# Nanobody mutations against the C2 domain of human tandem C2 domains nuclear protein

An exposed β-sheet surface asks a binder to cover aromatic and aliphatic side chains while accommodating the polar and charged groups among them. The target, the C2 domain of human tandem C2 domains nuclear protein, presented such a surface, bordered by loops.

Target sequence: DFGRLNVKLFYNSSVEQIWITVLQCRDLSWPSSYGDTPTVSIKGILTLPKPVHFKSSAKEGSNAIEFMETFVFAIKLQNLQTVRLVFKIQTQTPRKKTIGECSMSLRTLSTQEMDYSLDI

Starting nanobody: QWQLVESGGGLVQAGGSLRLSCTASGFTISNYMMGWYRQTAGNEREWVAFITDDGRISYADSVKGRFTISRDNAKNTVYLQMNSLKPEDTAVYYCATVPLRYGGRLSWGQGTPVTVSS

The two are predicted to dock like this:
Amino acid sequence: DFGRLNVKLFYNSSVEQIWITVLQCRDLSWPSSYGDTPTVSIKGILTLPKPVHFKSSAKEGSNAIEFMETFVFAIKLQNLQTVRLVFKIQTQTPRKKTIGECSMSLRTLSTQEMDYSLDI
Amino acid sequence: QWQLVESGGGLVQAGGSLRLSCTASGFTISNYMMGWYRQTAGNEREWVAFITDDGRISYADSVKGRFTISRDNAKNTVYLQMNSLKPEDTAVYYCATVPLRYGGRLSWGQGTPVTVSS
Repeated sequence: DFGRLNVKLFYNSSVEQIWITVLQCRDLSWPSSYGDTPTVSIKGILTLPKPVHFKSSAKEGSNAIEFMETFVFAIKLQNLQTVRLVFKIQTQTPRKKTIGECSMSLRTLSTQEMDYSLDI
Repeated sequence: QWQLVESGGGLVQAGGSLRLSCTASGFTISNYMMGWYRQTAGNEREWVAFITDDGRISYADSVKGRFTISRDNAKNTVYLQMNSLKPEDTAVYYCATVPLRYGGRLSWGQGTPVTVSS
């Protein structure tokens, strides 16, 4: 429980694509020691048999970080029925470190655009 | 370095038409997914129309029947024909692309403003 990741998901059935928008991280818990502000990226994984990976740009860390980055993949809806979307929140500086993880099932993925808030 | 350049925006009366163009440089659009987004002041960018690399097309409900997306791979250009324009169509219109053939991060042009007067 170190923060929340807000994402937007949309399955566009007309073109058979999943649209994943990484919106923002909120309420992030940083180590109590102050030093250089870390840079942070969000790594995403669709857990298909051949996993699909994507990664946001790195942003200066704070307790609220806006990404607003959309990722689009061509995948048939039926192939997502057993798939999870996994997000890893990673520092990139001073060291690459996973500081949080969250995931969701895509079994009930909507064909309407939906916002999700995931506990890290 | 790749670039997307939108053009064709402007001022038009309600009920009128405009045709937006988006020309790519630094890459060839034939293997890329292309689309249009729009943004009104104070709001998030919203999807308008999308055309896949293999030619499948999708529209947002708010523009179906009025807007037509097309691509001309020989000219490295994507178009948005906007008919029956309404004041609520007023926005900055952005061309967008996914430069990886299997998908990836959506990238944007600079935008072209469209104003629809009543």

All structures and binding effects came from computation, not experiment. Residues are numbered sequentially along each chain, rather than by an antibody convention. Each variant was made from, and compared with, the parent sequence, meaning the best design at that point.

## Thr52Val

Thr52Val in CDR2 gave a predicted gain and entered the parent sequence. Threonine had rested against target Val15; valine kept that contact and also reached target Gln17. Exchanging a hydroxyl for a methyl group probably suited the nonpolar Val15, although several neighbouring contacts also shifted.

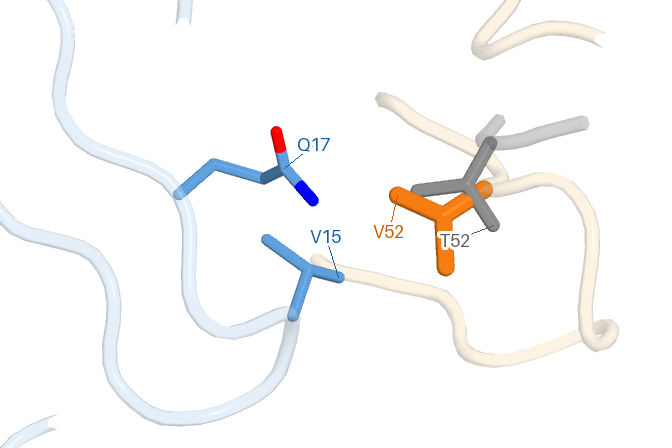
Thr52Val, with the old side chain in gray, the new one in orange, and target Val15 and Gln17 in blue. Here and below, any dashes link polar atoms that lie close in one sampled model; the text goes by what most predictions agree on, which may be fewer bonds.

## Leu100Ile

Leu100Ile in CDR3 left computed binding about level and was not kept. Neither isomer made steady contact with the target, which may explain why moving the branch point mattered little.

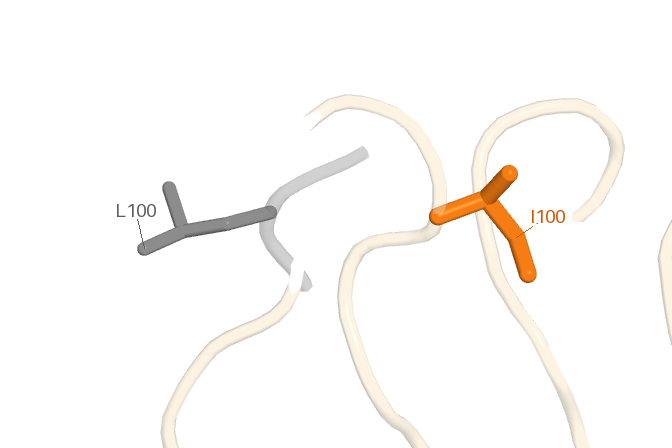
Leu100Ile, with the old binder laid onto the new pose and no target residue near enough to draw.

## Phe50Arg and Ser58Met

Together, Phe50Arg and Ser58Met in CDR2 caused a large predicted loss and were dropped. In the parent sequence, Phe50 lay against target Trp19, while Ser58 hydrogen-bonded to target Asn12 and touched Val15. The variant could not be placed reliably. A charge beside the indole ring or a bulky replacement for the hydroxyl could have been responsible, but the effects were not separated.

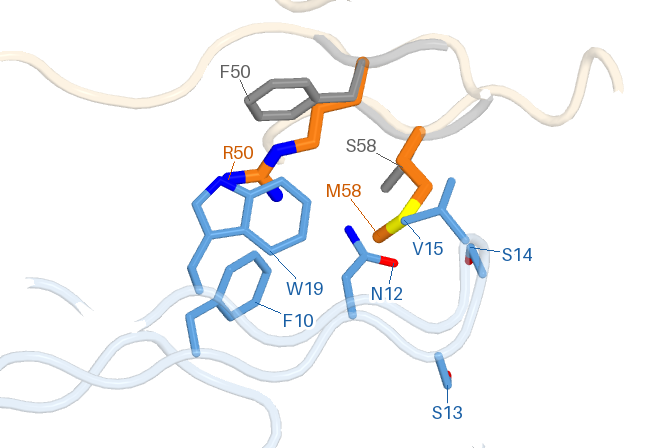
Phe50Arg and Ser58Met laid onto the earlier pose, near target Phe10, Asn12, Val15 and Trp19.

## Arg56Glu and Ile57Met

With Arg56Glu and Ile57Met in CDR2, computed binding went down sharply, and the parent sequence stood. Arg56 had lain along target Val15 and formed a salt bridge with Glu16, whereas Ile57 only grazed the same target loop. No dependable binding geometry emerged. Repulsion between glutamates was a plausible cause, though the methionine may have contributed.

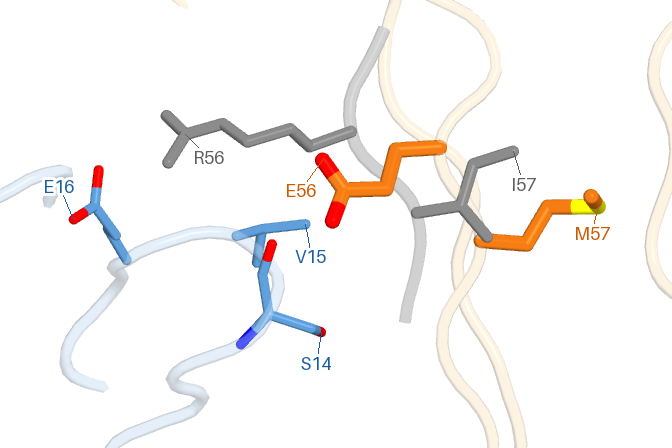
Arg56Glu and Ile57Met beside target Ser14, Val15 and Glu16.

## Arg56Leu

Arg56Leu was predicted to be severely damaging and was discarded. Leucine could in principle cover target Val15 but could not pair with Glu16, and the binder's placement became uncertain. Nonpolar bulk apparently could not stand in for the charge.

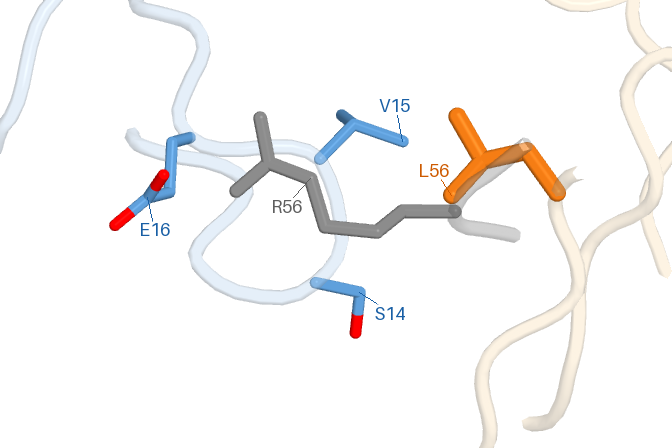
Arg56Leu beside target Ser14, Val15 and Glu16.

## Tyr102Trp

Tyr102Trp in CDR3 was predicted to be tolerated, without benefit, and was not adopted. Tyrosine had brushed target Phe73 and Ala74, and tryptophan brushed only Phe73. Despite some rearrangement elsewhere, this position seemed too peripheral for a larger ring to help.

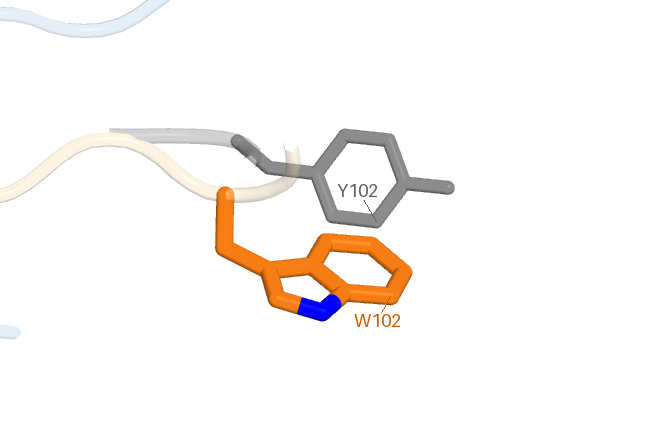
Tyr102Trp, with no target residue near enough to draw.

## Met33Ser

Met33Ser in CDR1 was predicted to boost binding and was carried forward. Methionine had contacted target Gln17, Trp19 and Val72; serine instead hydrogen-bonded to Gln17. Among other shifts, binder Trp47 settled against target Trp19, while binder Tyr37 lost its hydrogen bond to that ring. A polar partner for the glutamine amide may have outweighed the lost packing.

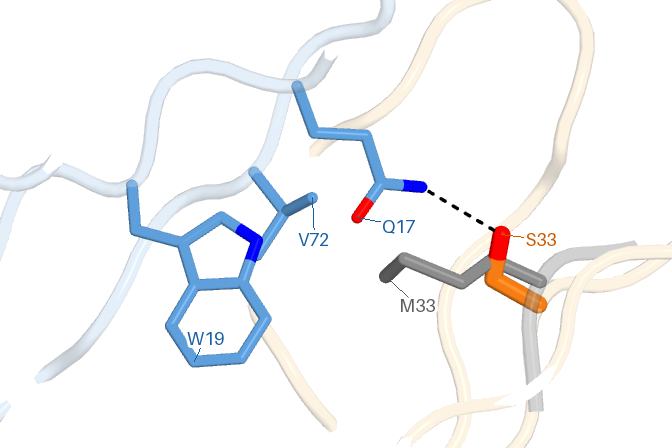
Met33Ser with target Gln17, Trp19 and Val72.

## Arg105Ser

Arg105Ser in CDR3 produced a predicted loss, so arginine stayed. Serine still touched target Phe71 but gave up both the packing and the salt bridge with Glu69. A short, neutral side chain presumably could not replace either interaction.

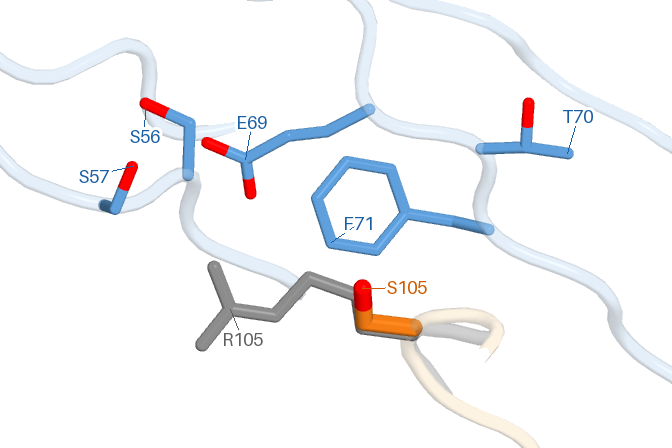
Arg105Ser with target Ser56, Ser57, Glu69, Thr70 and Phe71.

## Arg56Pro and Gly104Lys

Combining Arg56Pro with Gly104Lys was predicted to diminish binding greatly, and neither was retained. Arg56 had paired with target Glu16, and Gly104 in CDR3 had bonded backbone to backbone with target Val72. The variant had no trustworthy pose. Proline removed a charge and lysine may have crowded the paired backbones, so either could have been costly.

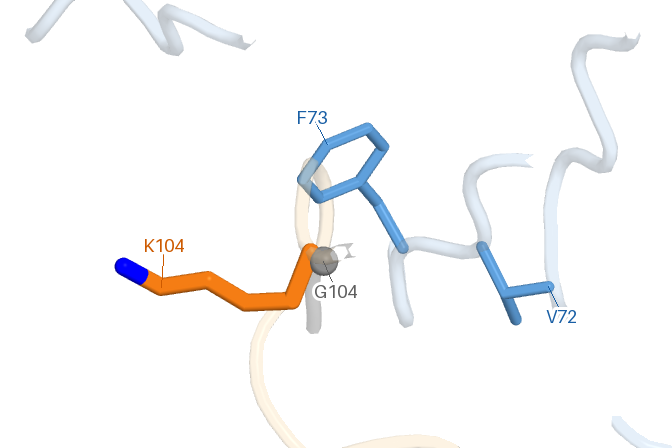
Gly104Lys laid onto the earlier pose, near target Val72 and Phe73.

## Arg56Ser

Arg56Ser sent computed binding steeply down and was rejected. The arginine had contacted target Val15 and Glu16, and with serine the complex was poorly defined. A small polar residue thus failed as leucine had, again pointing to the missing positive charge.

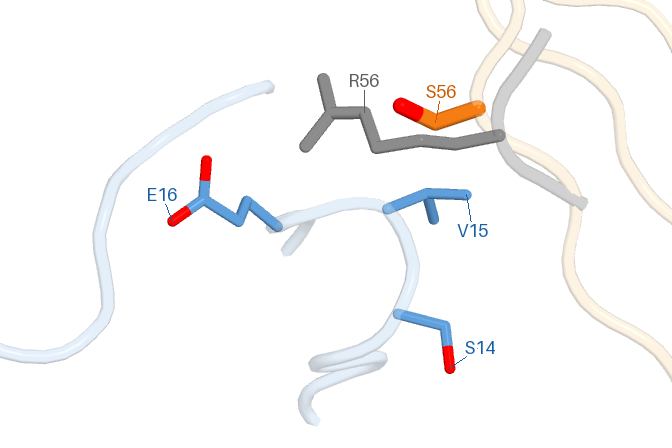
Arg56Ser beside target Ser14, Val15 and Glu16.

## Arg56Lys

Arg56Lys was predicted to be advantageous and joined the parent sequence. Lysine preserved the salt bridge with target Glu16, although contact with Val15 lapsed in this model. Every replacement lacking a positive charge had fared badly, so a cation appeared to be the requirement. The contacts did not explain why lysine surpassed arginine.

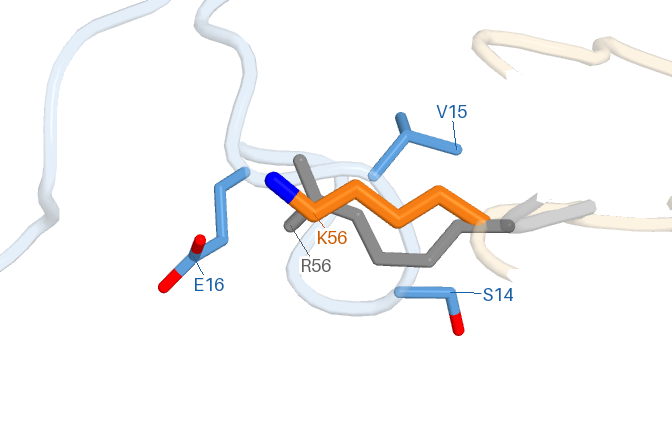
Arg56Lys beside target Ser14, Val15 and Glu16.

## Arg105Pro

Arg105Pro brought a large predicted loss and was set aside. Like serine, proline kept contact with target Phe71 and lost Glu69, but the salt bridge from binder Lys56 to target Glu16 also disappeared. Proline's constrained backbone may have distorted CDR3 and shifted the binder, compounding the loss of charge.

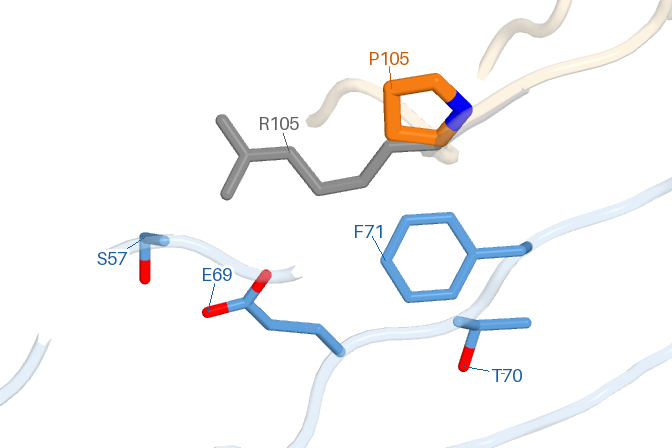
Arg105Pro with target Ser57, Glu69, Thr70 and Phe71.

## Ser58Gly

After Ser58Gly, computed binding went down, and serine was retained. Glycine gave up the hydrogen bond to target Asn12 and only skimmed Ser14 and Val15. New packing of binder Trp47 against target Asn12, and of binder Lys56 against target Glu16, apparently did not compensate for the hydroxyl.

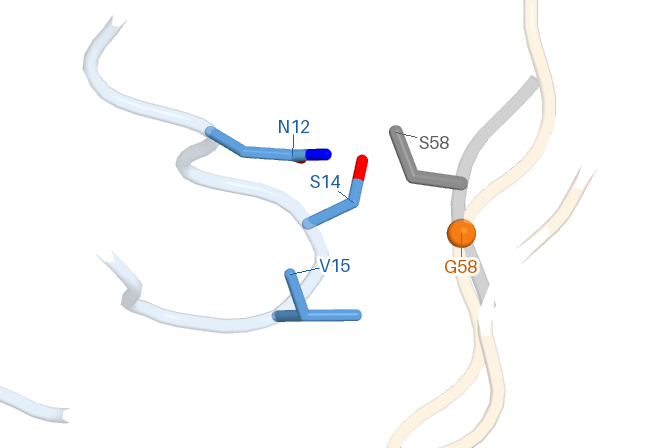
Ser58Gly with target Asn12, Ser14 and Val15.

## Asp54Ala and Leu100Ile

With Asp54Ala in CDR2 and Leu100Ile in CDR3, computed binding went up, and both mutations were kept. Position 54 had no stable target contact before or after, and position 100 stayed at the fringe of target Ala74. Elsewhere, binder Phe50 lost contact with target Gln17, and binder Glu44 approached the like-charged target Asp115. These contacts did not account for the gain. Leu100Ile had been neutral in an earlier background, but Asp54Ala was never tested alone, so the credit belonged to the pair.

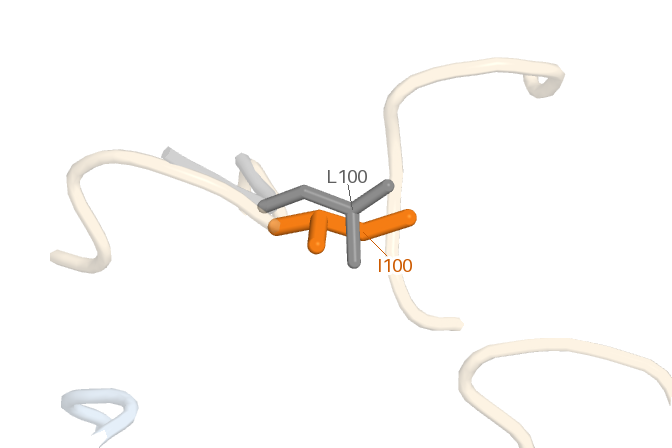
Leu100Ile, with no target residue near enough to draw.

## Gly104Tyr

Gly104Tyr was predicted to be highly damaging and was not carried forward. Glycine had formed a main-chain hydrogen bond with target Val72, and with tyrosine no reliable arrangement was found. This close approach probably left no room for a large side chain, consistent with the variant containing Gly104Lys.

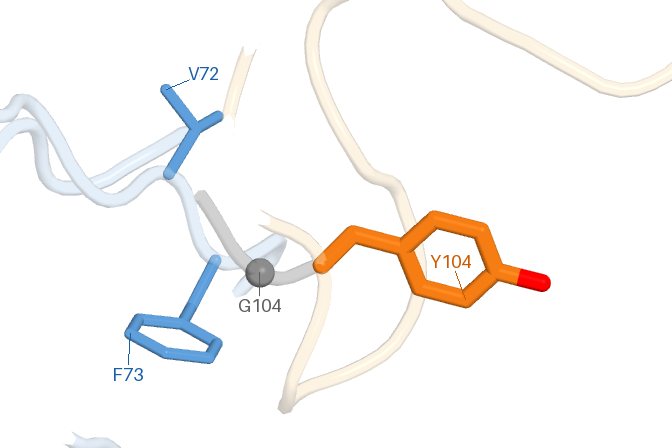
Gly104Tyr laid onto the earlier pose, near target Val72 and Phe73.

## Val52Tyr

Val52Tyr led to a steep predicted loss, leaving the parent sequence unchanged. Valine had fitted against target Val15, whereas the tyrosine variant could not be positioned with confidence. A space that accepted threonine and valine was probably too small for an aromatic ring.

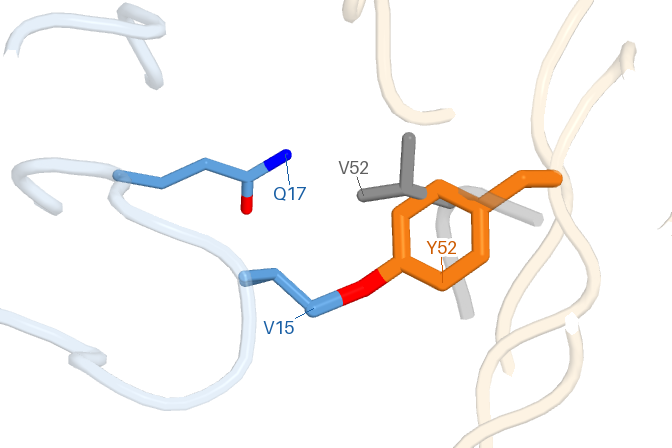
Val52Tyr with target Val15 and Gln17.

## The final design and the target's preferences

The best design carried Met33Ser, Thr52Val, Asp54Ala, Arg56Lys and Leu100Ile. It showed a large predicted gain over the start, with a confidently modelled interface.

Final sequence: QWQLVESGGGLVQAGGSLRLSCTASGFTISNYSMGWYRQTAGNEREWVAFIVDAGKISYADSVKGRFTISRDNAKNTVYLQMNSLKPEDTAVYYCATVPIRYGGRLSWGQGTPVTVSS

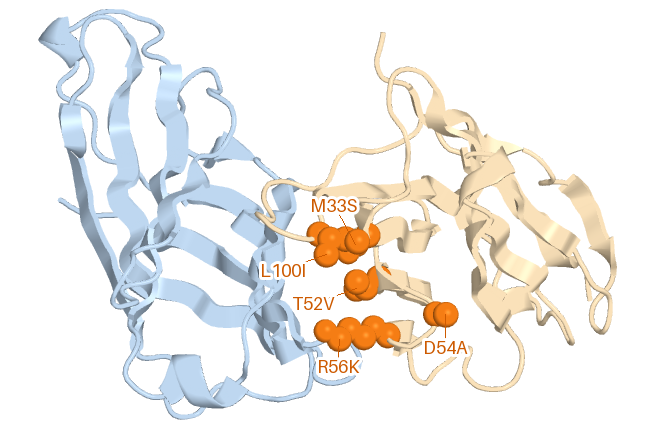
The final complex, with the target in pale blue, the binder in pale orange and the mutated side chains as orange spheres.

Along the target segment from Asn12 to Gln17, the predictions favored a cation at binder position 56, preferably lysine, facing Glu16, and a compact valine at 52 against Val15. They also favored serines at 33 and 58 as hydrogen-bond partners for target Gln17 and Asn12, respectively.

On the target strand from Glu69 to Val72, they favored binder Gly104 for backbone pairing and Arg105 for a salt bridge to Glu69. Binder Leu106 extended that pairing to target Thr70, and Val98 covered target Val72. Binder Trp47 and Phe50 met the aromatic patch of target Phe10 and Trp19, while binder Glu44 paired with target Lys8. None of these supporting residues was mutated alone, so their roles rested on the modelled contacts.

The predictions were largely indifferent to conservative single changes at binder positions 100 and 102. They argued against removing the positive charge at 56 or 105, losing the hydroxyl at 58, introducing proline at 105, or placing a bulky side chain at 52 or 104.